# Side-chain replacements in a nanobody against Clostridium ribose 5-phosphate isomerase

The helical site on Clostridium ribose 5-phosphate isomerase posed a mixed chemical problem: its aromatic rings lay among lysines and carboxylates. A binder had to cover the rings while leaving the charged groups either solvated or paired with polar partners. All structures and effects described here were computed predictions, plausible but unverified by measurement.

Target sequence: MEINSKYEKIIEFVCKYKNISQDELLKILKDRNCKYIFLLLLKKYKCVDLDVINSYFPDYSKKSLNYSLKKAKEKFFINKEFRDEYFEIEDDIKKSL

Starting nanobody: QVQLQESGGGLVQPGGSLRLSCAASGRTDSTRYGSWFRQAPGKEREFVAVARRGTGSTFYADSVQGRFTVSRDDAKNTVYLQMNSLKPEDTAVYYCAIVVLLPTGRTPEYWGQGTQVTVSA

The predicted pose of the binder on its target:
Amino acid sequence: MEINSKYEKIIEFVCKYKNISQDELLKILKDRNCKYIFLLLLKKYKCVDLDVINSYFPDYSKKSLNYSLKKAKEKFFINKEFRDEYFEIEDDIKKSL
Amino acid sequence: QVQLQESGGGLVQPGGSLRLSCAASGRTDSTRYGSWFRQAPGKEREFVAVARRGTGSTFYADSVQGRFTVSRDDAKNTVYLQMNSLKPEDTAVYYCAIVVLLPTGRTPEYWGQGTQVTVSA
Repeated sequence: MEINSKYEKIIEFVCKYKNISQDELLKILKDRNCKYIFLLLLKKYKCVDLDVINSYFPDYSKKSLNYSLKKAKEKFFINKEFRDEYFEIEDDIKKSL
Repeated sequence: QVQLQESGGGLVQPGGSLRLSCAASGRTDSTRYGSWFRQAPGKEREFVAVARRGTGSTFYADSVQGRFTVSRDDAKNTVYLQMNSLKPEDTAVYYCAIVVLLPTGRTPEYWGQGTQVTVSA
């Protein structure tokens, strides 16, 4: 329950920031930067759970999740604009939790 | 408009500790986050750690997770890097970088001149 509530908040703010309607939820995974921010936020809030992810996004494997998390961290380490964007979204989420 | 002064580097034995400081002056009320980077001889500069202003969200490179702690003293406009369990591969020039948020929405980044950390037996 608490994990699902955090998922909904993270999805809400990523969608709001990226101008994605929630009926377009799969766009989160299609945009590489959007996907990476989403996954880093899940990790920050200790919400990385394959079963919960699959209830929102079908057919995500553990191998694919781990690879995407690795790539998301690498981008965070080297790309200032990506870090700026991540912190903007995280700041809004933190205020609402 | 932000000036950075790093300090705290030096020579230390493996397993030792150092605390780096990065004092910011100028327009520090718009500071958004502060970061540490490092560059070893002949290598590309790499990210080490970041701390956000205020509520203190932090992020670390995997190579330093659990050994280094980044923190801020917002009253002193200073970012710190506590480095424990130092290894020879931590030898590098350490750079502080500060990102500010301008009223225009731009986020310029300011850099210090660096402080040398040397870990050798």

Numbering ran sequentially along each chain, without an antibody numbering scheme. In the starting model, binder F47, V50 and F59 together covered target F76, F77 and F87. Around them, binder R32, R52 and D62 formed salt bridges with target E88, D91 and K73, respectively. Each candidate was made from the running best, initially this nanobody.

## R32K/F59I/E109Y

The predicted effect of R32K/F59I/E109Y on binding was unfavorable. Binder R32 had paired with target E88, F59 had rested against target F76 and F77, and E109 against target K80. The candidate could not be placed reliably, leaving its new contacts unknown. Lysine kept the charge at position 32, but isoleucine may have covered the target's rings less well than phenylalanine.

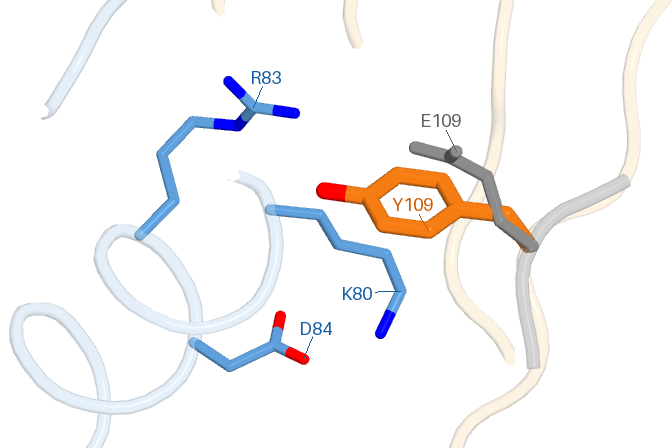
E109Y is overlaid on the earlier pose near target K80, R83 and D84, with the old side chain gray, the new one orange and target residues blue. The close-ups each come from a single predicted structure, whose polar contacts are dashed; a bond that most other predictions lack is treated as absent in the text.

## R32D/Y33E/R52M

In terms of predicted binding, R32D/Y33E/R52M was a step backward from the running best. It removed both arginines that had paired with target E88 and D91, along with the tyrosine that had hydrogen-bonded to target D84 and leaned on F87. No dependable pose emerged, plausibly because two new carboxylates faced an acidic surface.

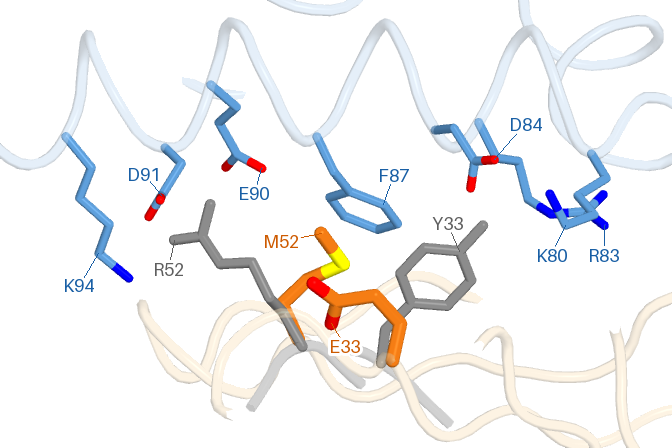
Y33E and R52M are overlaid on the earlier pose near target D84, F87 and D91.

## R52P/T107I

With R52P/T107I, binding was expected to decrease relative to the running best. Binder R52 had engaged target F87 and D91, while T107 in CDR3 had hydrogen-bonded to target K80 and D84. The new geometry was uncertain, but neither replacement side chain could supply those polar bonds.

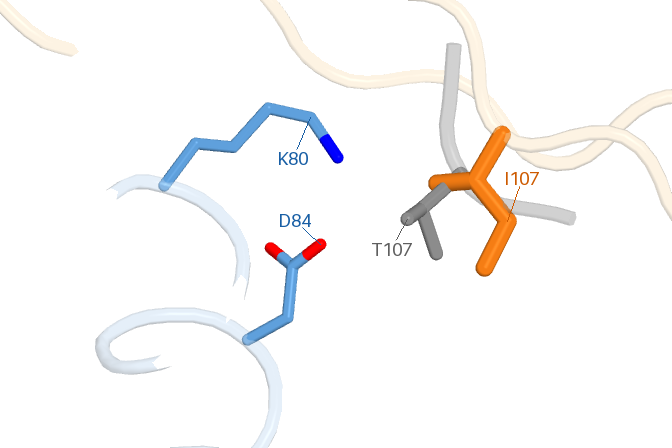
T107I is overlaid on the earlier pose beside target K80 and D84.

## Y33N/T55D/F59M

In the modelled complex, Y33N/T55D/F59M bound less favorably than the running best, with no well-defined pose. Binder Y33 and F59 had contacted the target's phenylalanines, whereas T55 had only grazed target K94. Losing two rings may have thinned the packing, although the added negative charge could also have contributed.

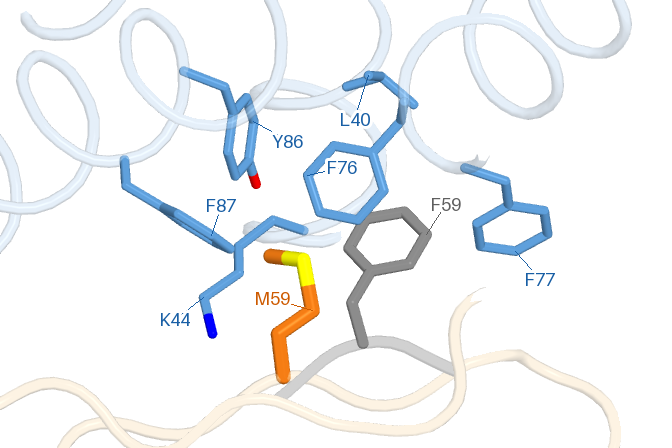
F59M is shown among target F76, F77, Y86 and F87.

## R32L/V99P

The computed effect of R32L/V99P on binding was unfavorable. Leucine could not preserve the salt bridge to target E88, and proline replaced a CDR3 valine that had lain against target K80. Proline might also have distorted the loop, but the complex was too uncertain to tell.

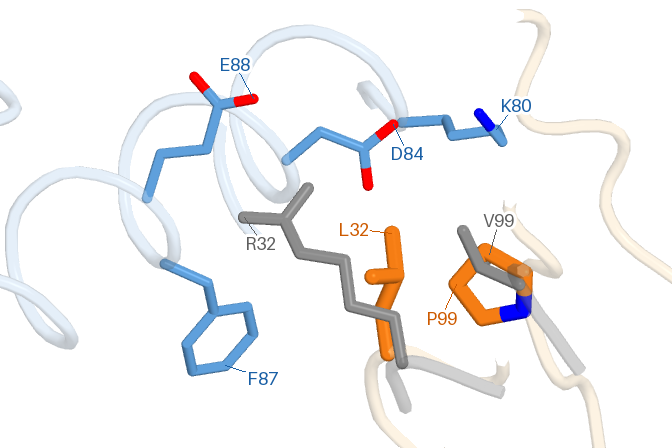
V99P and R32L are shown with target K80, D84, F87 and E88.

## V50T/E109P

For predicted binding, V50T/E109P was a setback from the running best. Binder V50 had nestled against target F76 and F87, and E109 against target K80. No reliable placement was found. A hydroxyl in a nonpolar pocket and a constrained CDR3 backbone were both possible costs.

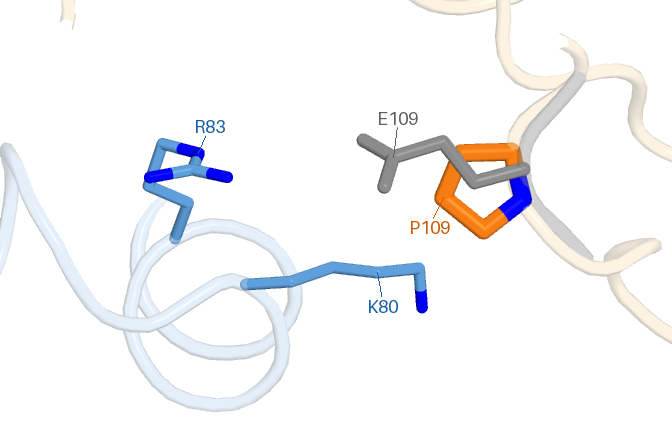
E109P is overlaid on the earlier pose near target K80 and R83.

## Y33I/T107Q

Once Y33I/T107Q was introduced, binding was expected to fall below that of the running best. Both original binder residues had hydrogen-bonded to target D84. The new contacts were unresolved, but isoleucine lacked a polar group, and glutamine may have been too long to reproduce threonine's geometry.

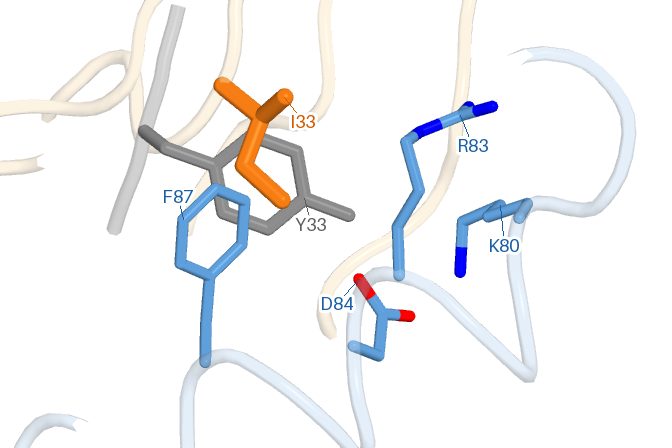
Y33I is shown beside target R83, D84 and F87.

## R32L/T55K/S57D

As modelled, R32L/T55K/S57D bound less favorably than the running best and had no clear orientation. It gave up the salt bridge to target E88 and put a carboxylate where binder S57 had hydrogen-bonded to target E90. With the new lysine also near target K94, like charges may have repelled at two points.

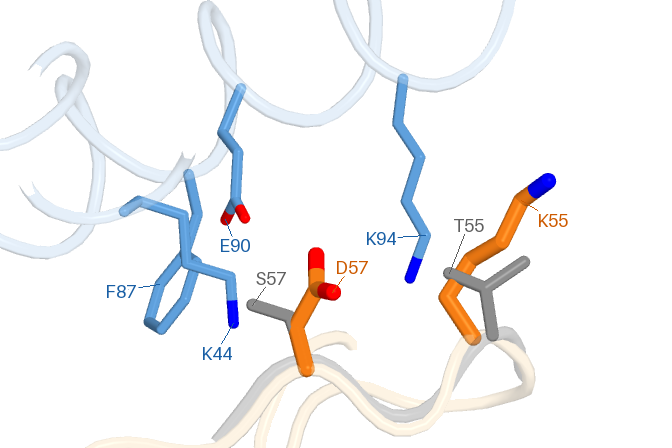
S57D and T55K are overlaid on the earlier pose near target E90 and K94.

## F59M/V99W

The predicted effect of F59M/V99W was unfavorable, so the starting nanobody remained the running best. Methionine replaced the ring against target F76 and F77, and tryptophan added considerable bulk beside target K80. Without a trustworthy pose, lost packing could not be distinguished from crowding.

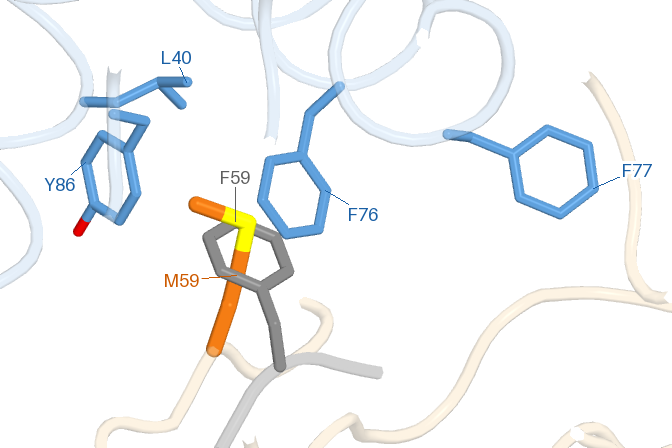
F59M is shown with target L40, F76, F77 and Y86.

## R52N/E109Q

In terms of predicted binding, R52N/E109Q was a large improvement over the running best, and both replacements were carried forward. In CDR2, binder R52 had lain against target F87 and formed a salt bridge with D91. N52 kept the ring contact and hydrogen-bonded to target E90 and D91. Nearby, binder T55 gained a hydrogen bond to target E90 and packing against both acids. In CDR3, Q109 contacted target K80 as glutamate had.

The shorter asparagine may have let CDR2 settle closer to the helix, exchanging one salt bridge for several short-range contacts. Neither replacement was tried alone, however, so the gain belonged to the pair.

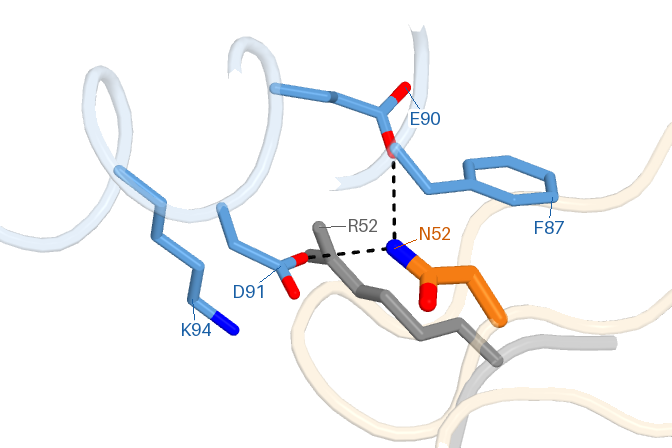
R52N is shown with target F87, E90, D91 and K94.

## R32Y/N52P/Q109E

With R32Y/N52P/Q109E, binding was expected to decrease sharply relative to the running best. The nanobody adopted a different pose. Binder R32 had by then only brushed the target, whereas Y32 lay against target F87, and E109 left target K80 for a salt bridge with R83. P52 made no lasting contact, suggesting that these additions could not offset losing asparagine's bonds to target E90 and D91.

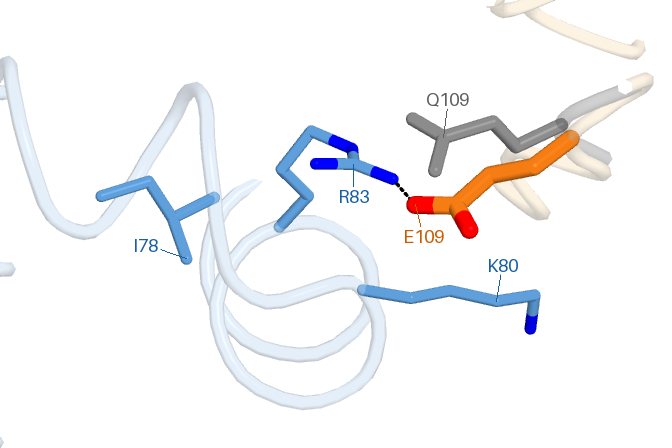
Q109E is shown near target K80 and R83, with the old binder overlaid on the new pose.

## T55S/T104S/P108E

In the modelled complex, T55S/T104S/P108E bound more favorably than the running best, and all three replacements were carried forward. Binder S55 kept the hydrogen bond to target E90 and added backbone hydrogen bonds with target D91 and K94. Binder position 104 made no persistent contact before or after. E108 grazed target K80, where proline had made no steady contact, while binder T107 lost its backbone bond to that lysine.

Removing threonine's methyl group may have allowed a closer backbone approach, although the contribution of T55S was not isolated.

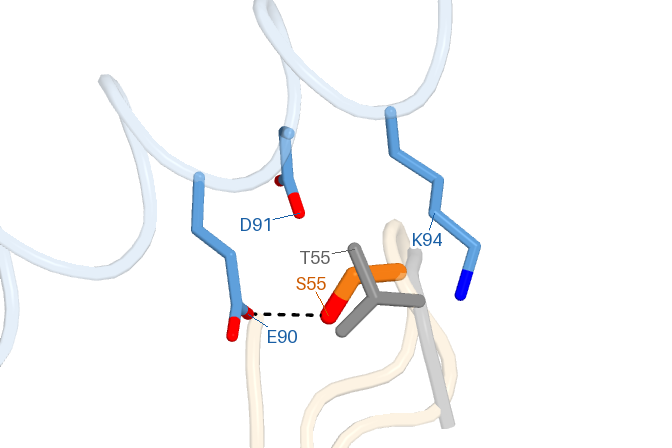
T55S is shown beside target E90, D91 and K94.

## G54P/S55P

The computed effect of G54P/S55P on binding was strongly unfavorable. Binder G54 had only skimmed target D91, but S55 had bonded to target E90, D91 and K94. No credible pose remained. Consecutive prolines removed a hydroxyl and two backbone donors and probably reshaped the CDR2 turn.

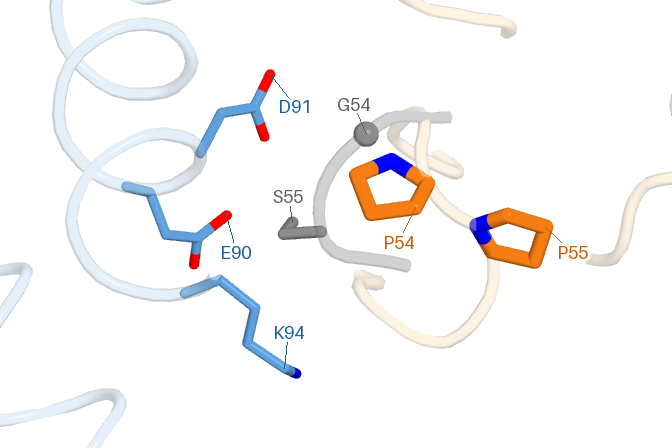
S55P and G54P are overlaid on the earlier pose near target E90, D91 and K94.

## T58W/F59P

For predicted binding, T58W/F59P was a large step backward from the running best. Binder T58 had made a backbone hydrogen bond with target K44, and F59 had sat among target K44, F76, Y86 and F87. The candidate's placement was unresolved. Proline likely sacrificed that packing and disturbed the strand, while tryptophan's share was unclear.

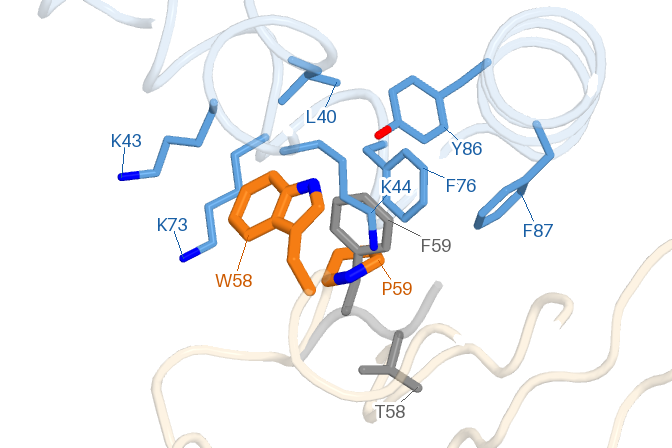
F59P and T58W are shown with target K44, F76, Y86 and F87.

## V50H/S55G/F59Y

Once V50H/S55G/F59Y was introduced, binding was expected to drop far below that of the running best. Histidine and tyrosine added polar groups where binder V50 and F59 had met target F76 and F87, and glycine removed the hydroxyl near target E90. Crowding or buried polarity could have been responsible, but no firm pose supported either reading.

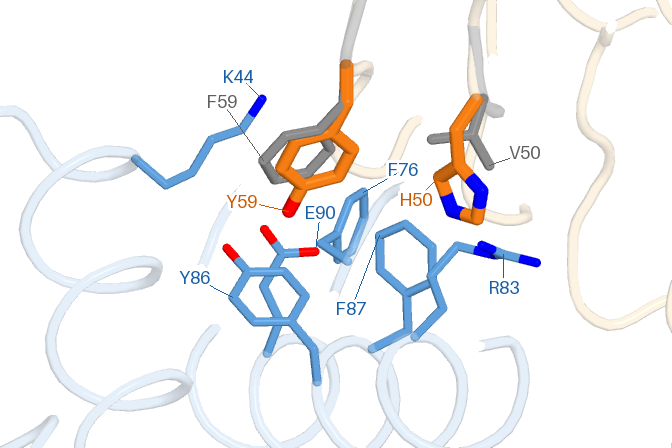
F59Y and V50H are overlaid on the earlier pose among target F76, Y86 and F87.

## N52V/G54H/T107D

As modelled, N52V/G54H/T107D bound far less favorably than the running best and could not be positioned with confidence. Valine could not keep asparagine's hydrogen bond to target D91, and histidine added bulk to the CDR2 turn. Aspartate, replacing a threonine bonded to target K80 and D84, may have been repelled by the latter.

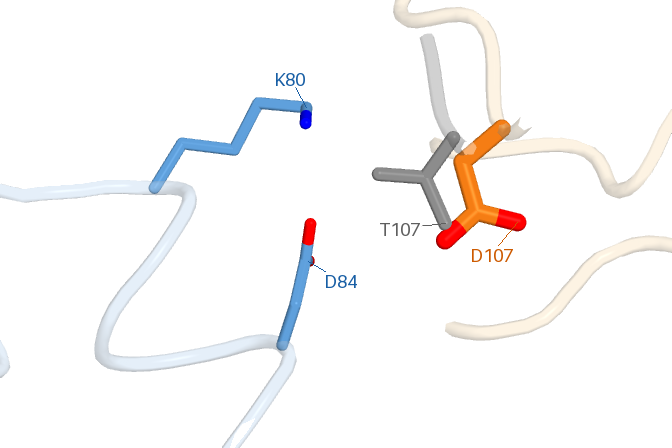
T107D is overlaid on the earlier pose beside target K80 and D84.

## Y33P/G54V

The predicted effect of Y33P/G54V on binding was strongly unfavorable. Binder Y33 had spanned target R83, D84 and F87 and hydrogen-bonded to D84, roles that proline was ill suited to fill. Valine may also have strained the turn near target D91, although the new contacts were undetermined.

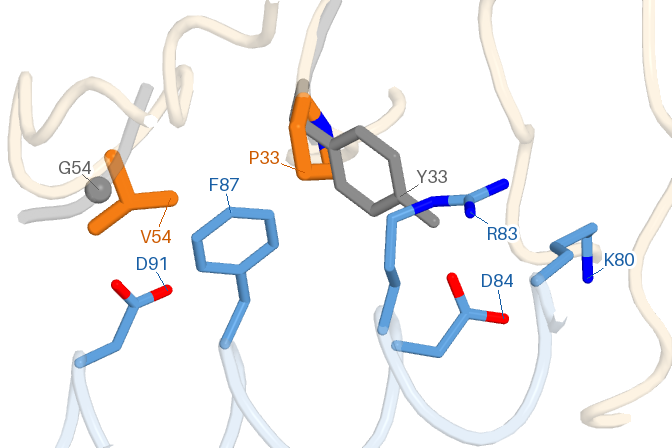
Y33P and G54V are shown with target R83, D84, F87 and D91.

## R52N/T55S/T104S/P108E/E109Q

The best design overall combined these five replacements. It was predicted to bind far better than the starting nanobody, with moderate confidence in its interface.

Final nanobody: QVQLQESGGGLVQPGGSLRLSCAASGRTDSTRYGSWFRQAPGKEREFVAVANRGSGSTFYADSVQGRFTVSRDDAKNTVYLQMNSLKPEDTAVYYCAIVVLLPSGRTEQYWGQGTQVTVSA

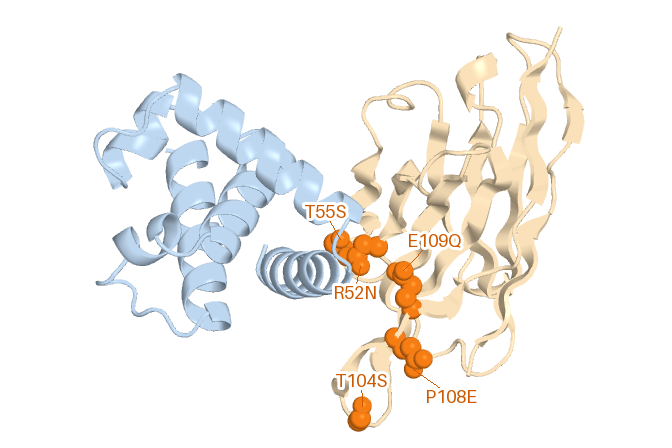
The final complex is shown with the target pale blue, the binder pale orange and the side chains that differ from the start as orange spheres.

The predictions favored a nonpolar center, with binder F47, V50 and F59 covering target F76, F77, Y86 and F87. Against target E90, D91 and K94, they favored small, neutral hydrogen-bonding residues in CDR2, namely N52, S55 and S57. Binder Y33 supplied a ring for target F87 and, with T107, hydrogen bonds to target D84. Binder V99, T107 and Q109 surrounded target K80, while binder D62 paired with target K73 and T58 made a backbone bond with target K44.

The predictions disfavored candidates with prolines at interface positions, carboxylates facing the target's acids, or added polarity against its aromatic patch. Because every candidate combined replacements, these preferences for individual positions remained inferences.